# Mutating a nanobody against RidA

Target, the enamine deaminase RidA: MTTRSRSSGSAVADSSRRNHSSASPFESIYGYSRAVRVGSRIDVAGCAPIEPDGTSTPGDAGAQAARCIAIIGEALEALGGSFADVVRTRMYITDAADADLVGLAHGAAFKNIRPASTMLVVPALIRPEWKVEIEAEAIIEK

Starting nanobody: DVQLQASGGGSVQAGGSLRLSCVASQNVSPLWILGWYRQVPGSQRERVALILFDTPMYAGSVEGRFTISRDNAKNSIYLQMNNLKPEDSAVYYCRAERKRAYWGQGTQVTVSS

Here is the predicted structure of the unmutated complex.
């Protein structure tokens, strides 16, 4: 069976790699994307709690986690996915005391999806005011 | 773009109540995050309450006294503030989010002892 190499329409239909940009100028300089889709799989890069104007999201770790999750959701939608497709999350926090608040924010978004999840305490994130960063992986089943 | 119009602030004595309202220019039912923050001069905005999808989350300082809600038919978000204390005095801002995050203009709450 050689259908993968038939006419030019097949090449467009079989093009499986799409990169989604958050419009940050550093993506091209440092060679990264907000998210990448290959076939049915979407990988969402670590989302820090960043406001549209580039400043850090105000508030506690719960507010920051909610912002991270919203950025993940936007990236998924831009690539044809949704929260329902998420199979894996990783949450990086800078203070163990914030684990319950971040976990509750994650639960509010994912309680009916229940991805495989990891939460780790790390020494720091890139900006000292960031209390949490979240990454996600999704698989779109047809 | 979503435009948010906050109202309902005012002056009240300690122990009193106020209800803040925030009207959105678009339907609020598909939004993922709705919330209220507050700010005193010289400080960062702090979270007061969020509705993250269907789950309300409150700051510890207001839990049991404040209630966040939404009315999808009126495209509105509310903050019922009971048993107000002088330390609740601040400018209150509503926030809404799906693809982008949007802030309302603030409404002043002043609680006198």
């Amino acid at each position: 069976m050689t259908t993968r190499s038939r006419s030019s329409g097949s090449a467009v239909a079989d093009s499986s790699r799409r990169n989604h940009s958050s419009a940050s100028p550093f993506e091209s300089i440092y060679g990264y994307s907000r998210a990448v889709r290959v076939g049915s799989r979407i990988d969402v890069a670590g989302c820090a709690p960043i406001e549209p104007d580039g400043t850090s999201t105000p508030g506690d770790a719960g507010a920051q986690a909610a912002r991270c999750i919203a950025i993940i959701g936007e990236a998924l939608e831009a690539l044809g996915g949704s929260f329902a497709d998420v199979v894996r999350t990783r949450m990086y926090i800078t203070d163990a005391a914030d684990a319950d608040l971040v976990g509750l924010a994650h639960g509010a978004a994912f309680k009916n999806i229940r991805p495989a999840s990891t939460m780790l305490v790390v020494p720091a994130l890139i900006r000292p005011e960031w209390k949490v960063e979240i990454e996600a992986e999704a698989i779109i089943e047809k | 773009d979503v435009q948010l119009q906050a109202s309902g602030g005012g002056s009240v004595q300690a122990g009193g109540s106020l209800r803040l309202s925030c009207v959105a220019s678009q339907n609020v039912s598909p939004l993922w995050i709705l919330g209220w923050y507050r700010q005193v001069p010289g400080s960062q905005r702090e979270r007061v309450a969020l509705i993250l999808f269907d789950t309300p989350m409150y700051a510890g300082s207001v839990e049991g006294r404040f209630t966040i809600s939404r009315d999808n038919a009126k495209n509105s978000i509310y903050l019922q503030m009971n048993n107000l204390k002088p330390e609740d005095s601040a400018v209150y801002y509503c926030r809404a989010e799906r693809k982008r995050a949007y802030w309302g203009q603030g409404t002043q709450v002043t609680v006198s002892s």

All structures and binding effects here come from computation, and none is measured in a laboratory. Residues are numbered sequentially along each chain, not by an antibody scheme.

The target site combines alanine-rich helices with neighboring loops. Its nonpolar patches include A66, A70, F83, L104 and P58, and its charges include E51, D60, R67, E74 and E77. Each round mutates the incumbent, the best design so far, and is judged against it.

## Round 1: K99S

The binder's K99, in CDR3, rests against target E74. Imagine a version differing only by K99S: how would its predicted affinity compare?

Prediction: Higher, and K99S is carried forward. Serine still touches E74. The lysine shows no salt bridge there, so shedding its long, flexible chain may cost little.

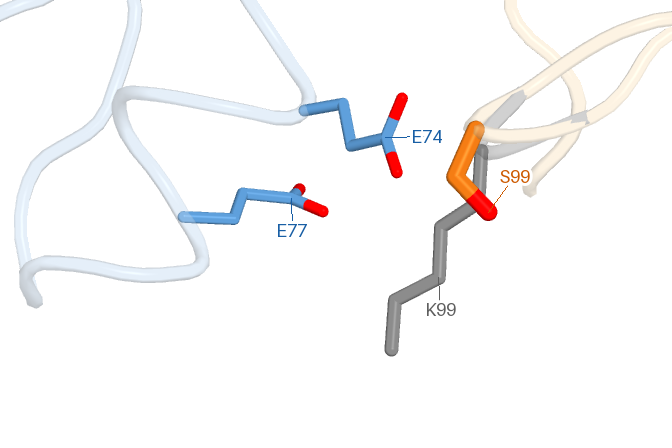
K99S near target E74 and E77, with the old side chain gray, the new one orange and target residues blue. Only one of the repeated predictions is pictured each time, with dashes for its possible hydrogen bonds; the text goes by what most predictions agree on, which may be fewer bonds.

## Round 2: W32Y

In CDR1, W32 lies across target A70, G73, E74, E77 and F83. Is W32Y a gain, a loss or neutral for modelled binding?

Prediction: A loss. Tyrosine keeps A70, G73 and F83 and hydrogen-bonds to E77, but leaves E74. The bond apparently cannot replace the coverage of tryptophan's broader ring.

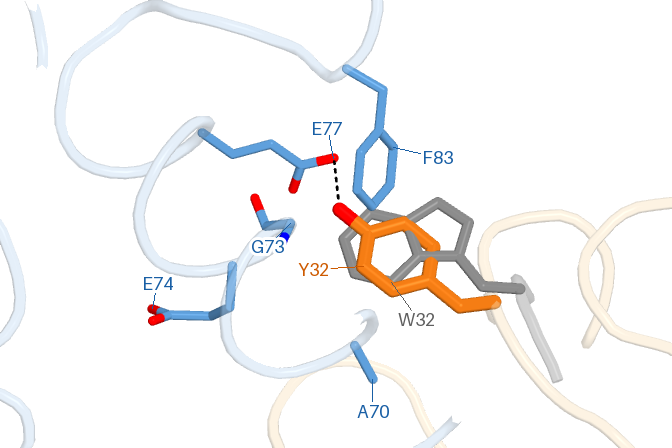
W32Y beside target A70, G73, E74, E77 and F83.

## Round 3: F53L

The CDR2 residue F53 contacts target F83 and A109. What is F53L expected to do to the interaction?

Prediction: Nothing notable, so the incumbent stays. Leucine keeps A109 but loses F83, and binder E97 slips off target A70. An aromatic ring seems dispensable here.

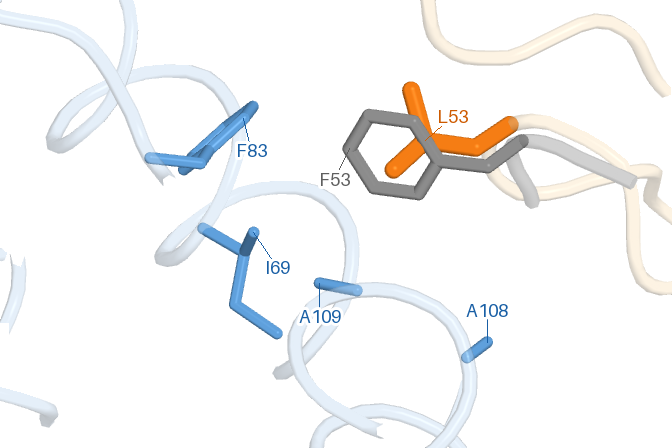
F53L with target I69, F83, A108 and A109.

## Round 4: M57W

Also in CDR2, M57 leans on target L104 and A105. What is the computed verdict on M57W: tighter, looser or the same?

Prediction: Far looser. No reliable bound arrangement emerges, so there are no new contacts to read. The rigid indole may be too bulky for a spot that accommodates methionine.

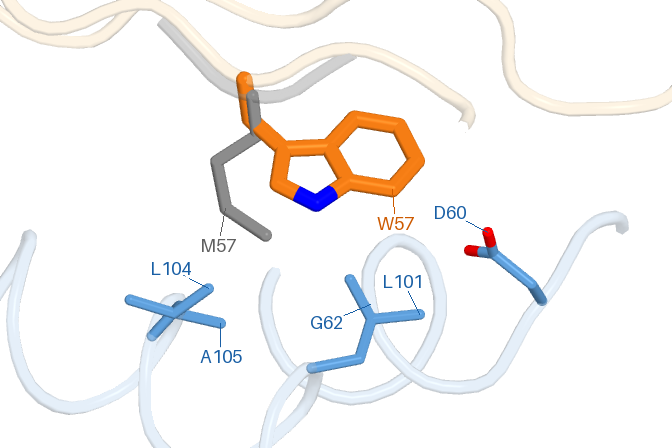
M57W laid onto the incumbent's pose, near target D60, G62, L101, L104 and A105.

## Round 5: L31F

L31, in CDR1, has no persistent contact with the target. If we introduce L31F, does predicted binding go down?

Prediction: No, it goes up, and L31F joins K99S in the incumbent. Phenylalanine makes no lasting contact either, so the contacts do not explain the gain.

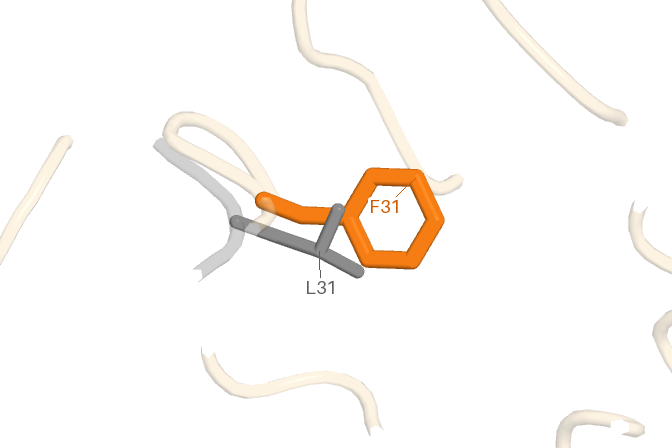
L31F, with no target residue close enough to draw.

## Round 6: L50I and F53Y

In CDR2, L50 touches target A63, while F53 meets F83 and A109. How would a version with L50I and F53Y compare in predicted affinity?

Prediction: Lower. Tyrosine retains F83 and A109, but isoleucine leaves A63 and only grazes A66. Either the altered branching or a hydroxyl in nonpolar surroundings could be responsible.

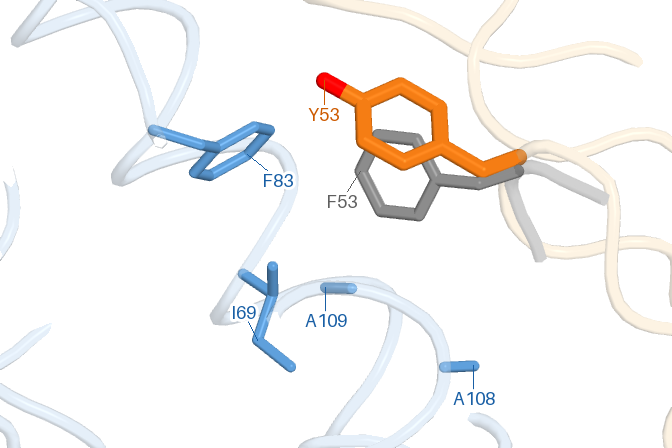
F53Y with target I69, F83, A108 and A109.

## Round 7: W32Y

With F31 now beside it, W32 still covers target A70, G73, E74, E77 and F83. Does W32Y count as a modelled gain, loss or neutral change here?

Prediction: A loss again. Tyrosine hydrogen-bonds to E77 but gives up E74, and binder E97 loses target A70. The preference for the larger ring seems to outlast the change next door.

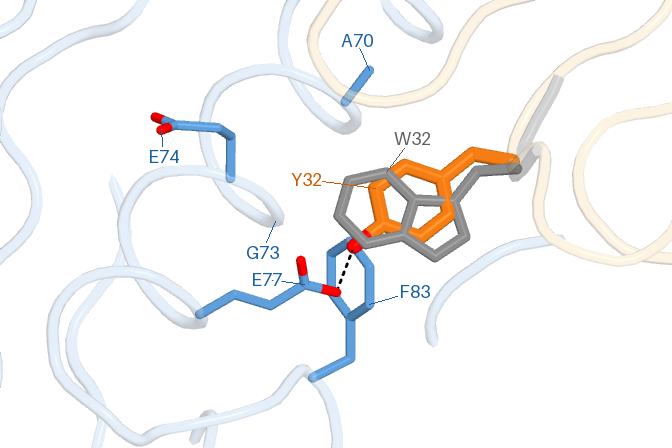
W32Y against target A70, G73, E74, E77 and F83.

## Round 8: F53Y and R98I

F53 sits on target F83 and A109, and R98 in CDR3 forms a salt bridge with target E77. What do F53Y and R98I together do to the computed interaction?

Prediction: They loosen it greatly, leaving no dependable model of the complex. Isoleucine cannot pair with E77's charge, a plausible cause, but the tyrosine may contribute too.

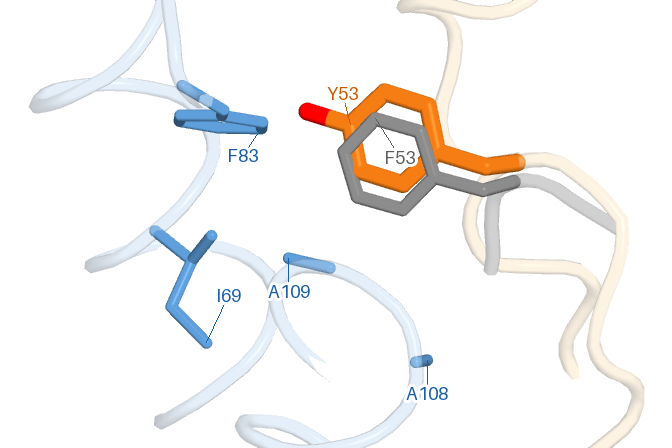
F53Y near target I69, F83, A108 and A109.

## Round 9: W32M

W32 spans target A70, G73, E74, E77 and F83. With W32M, is predicted binding tighter, looser or the same?

Prediction: Looser. Methionine holds A70, G73 and F83 but reaches neither glutamate, and binder A101 loses target P52. As with tyrosine, a smaller side chain probably covers too little of the helix, where G73 leaves room for a flat ring.

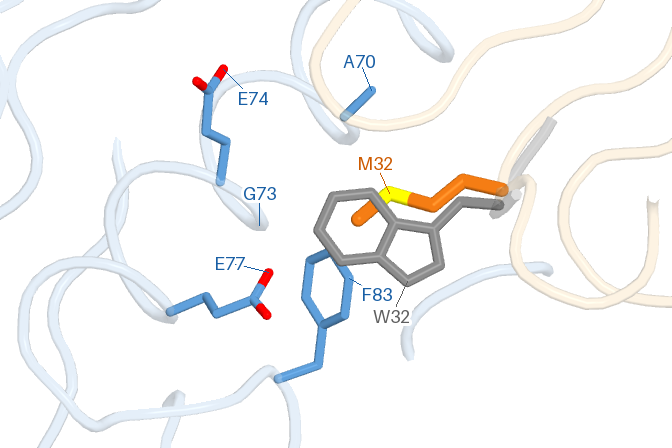
W32M with target A70, G73, E74, E77 and F83.

## Round 10: I33V

I33, in CDR1, rests on target A66. If we introduce I33V, does modelled binding drop?

Prediction: No, it holds about steady, and the incumbent keeps I33. Valine still reaches A66, suggesting that isoleucine's extra carbon adds little.

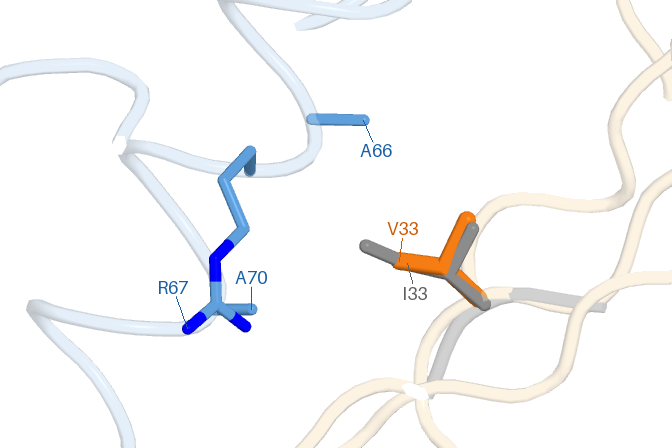
I33V near target A66, R67 and A70.

## Round 11: L52K and A101G

L52 in CDR2 nestles among target A66, A105 and A108, and A101 in CDR3 touches target P52. How would predicted affinity compare with L52K and A101G in place?

Prediction: Far lower, and the binder finds no convincing placement. Lysine would bring a charge among methyl groups, while glycine removes a side chain and may make the loop floppier. Their shares cannot be separated.

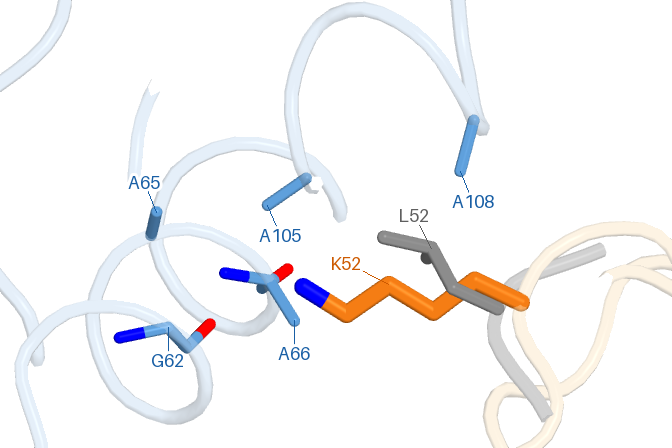
L52K laid onto the incumbent's pose, near target G62, A65, A66, A105 and A108.

## Round 12: T55Q and E97I

T55 in CDR2 contacts target A108. E97 in CDR3 lies against target R67 and A70, forming a salt bridge with the arginine. Are T55Q and E97I a computed gain, a loss or neutral?

Prediction: A large loss. Glutamine keeps A108 and hydrogen-bonds to target K111, but isoleucine only brushes R67 and A70. Binder S99 also loses a backbone hydrogen bond to R67. Stripping R67 of its partners is the likelier cause, though neither mutation is tested alone.

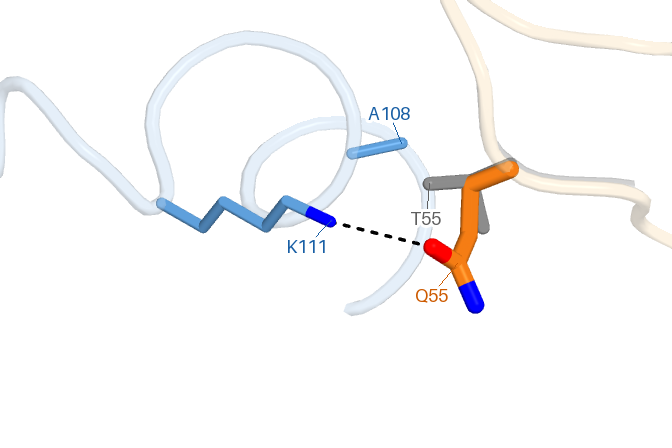
T55Q beside target A108 and K111.

## Round 13: M57L

M57 lies against target L104 and A105. What does M57L do to the predicted interaction?

Prediction: It holds about level, and M57 stays. Leucine keeps the same partners, although binder A101 loses target P52. Set beside the tryptophan result, this suggests room for a medium-sized nonpolar side chain.

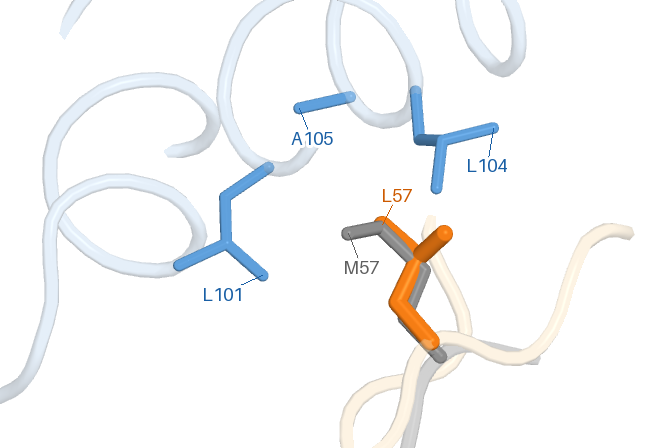
M57L with target L101, L104 and A105.

## Round 14: F53L and A101V

F53 contacts target F83 and A109, and A101 touches target P52. What is the modelled verdict on F53L with A101V: tighter, looser or the same?

Prediction: Tighter, and both enter the incumbent. Leucine now reaches F83 as well as A109, and valine sits on P52, though binder E97 loses target A70. F53L alone was neutral earlier, which hints that valine covers the proline better, but that incumbent lacked F31 and A101V is never isolated.

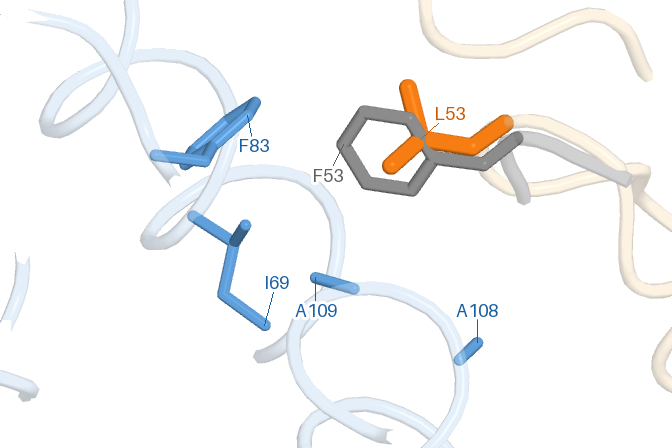
F53L beside target I69, F83, A108 and A109.

## Round 15: R98P

R98 makes its salt bridge to target E77. If we introduce R98P, does predicted binding go down?

Prediction: Yes, it drops, and R98 stays. Proline touches target E74 and its backbone hydrogen-bonds to target R67, while binder S99 trades packing against E74 for a backbone hydrogen bond to it. These additions apparently cannot replace the charge pair, which the R98I variant also lacks.

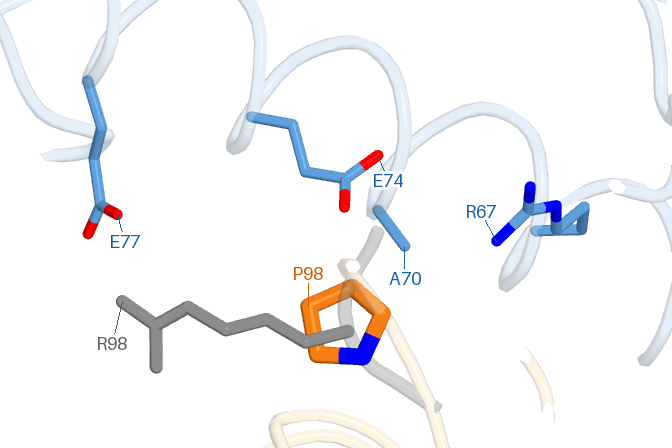
R98P near target R67, A70, E74 and E77.

## What this target wants

The best design carries L31F, F53L, K99S and A101V. It is predicted to bind far better than the start, with a confidently modelled interface.

Final sequence: DVQLQASGGGSVQAGGSLRLSCVASQNVSPFWILGWYRQVPGSQRERVALILLDTPMYAGSVEGRFTISRDNAKNSIYLQMNNLKPEDSAVYYCRAERSRVYWGQGTQVTVSS

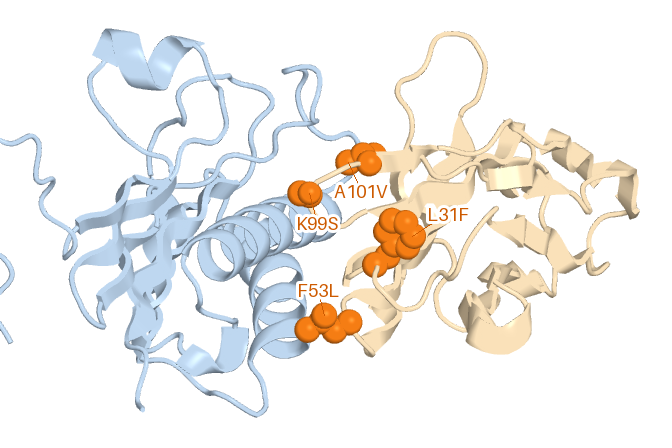
The final complex, with the target pale blue, the binder pale orange and side chains that differ from the start as orange spheres.

The predictions favor broad nonpolar coverage of the helices. Binder position 32 does best with tryptophan, reaching from target A70 to F83. Medium-sized nonpolar side chains suit the rest: isoleucine or valine at 33, leucine or phenylalanine at 53, and methionine or leucine at 57. L50 and L52 stay on the target's alanines, although they are only challenged in paired mutations.

They also favor keeping complementary charges, with binder R98 on target E77 and binder E97 on target R67. Serine is preferred to lysine at 99, phenylalanine helps at 31 for unexplained reasons, and valine at 101 may help against target P52. Binder R47 and R95 pair with target D60 and E51, and framework Y37 and W103 cover target P58, but these positions are untested.

The modelled losses argue against shrinking W32, putting tryptophan at 57 or removing the salt bridges at 97 and 98. More tentatively, they argue against a charge at 52 or tyrosine at 53. A new hydrogen bond is not enough to justify giving up packing or a charge pair here.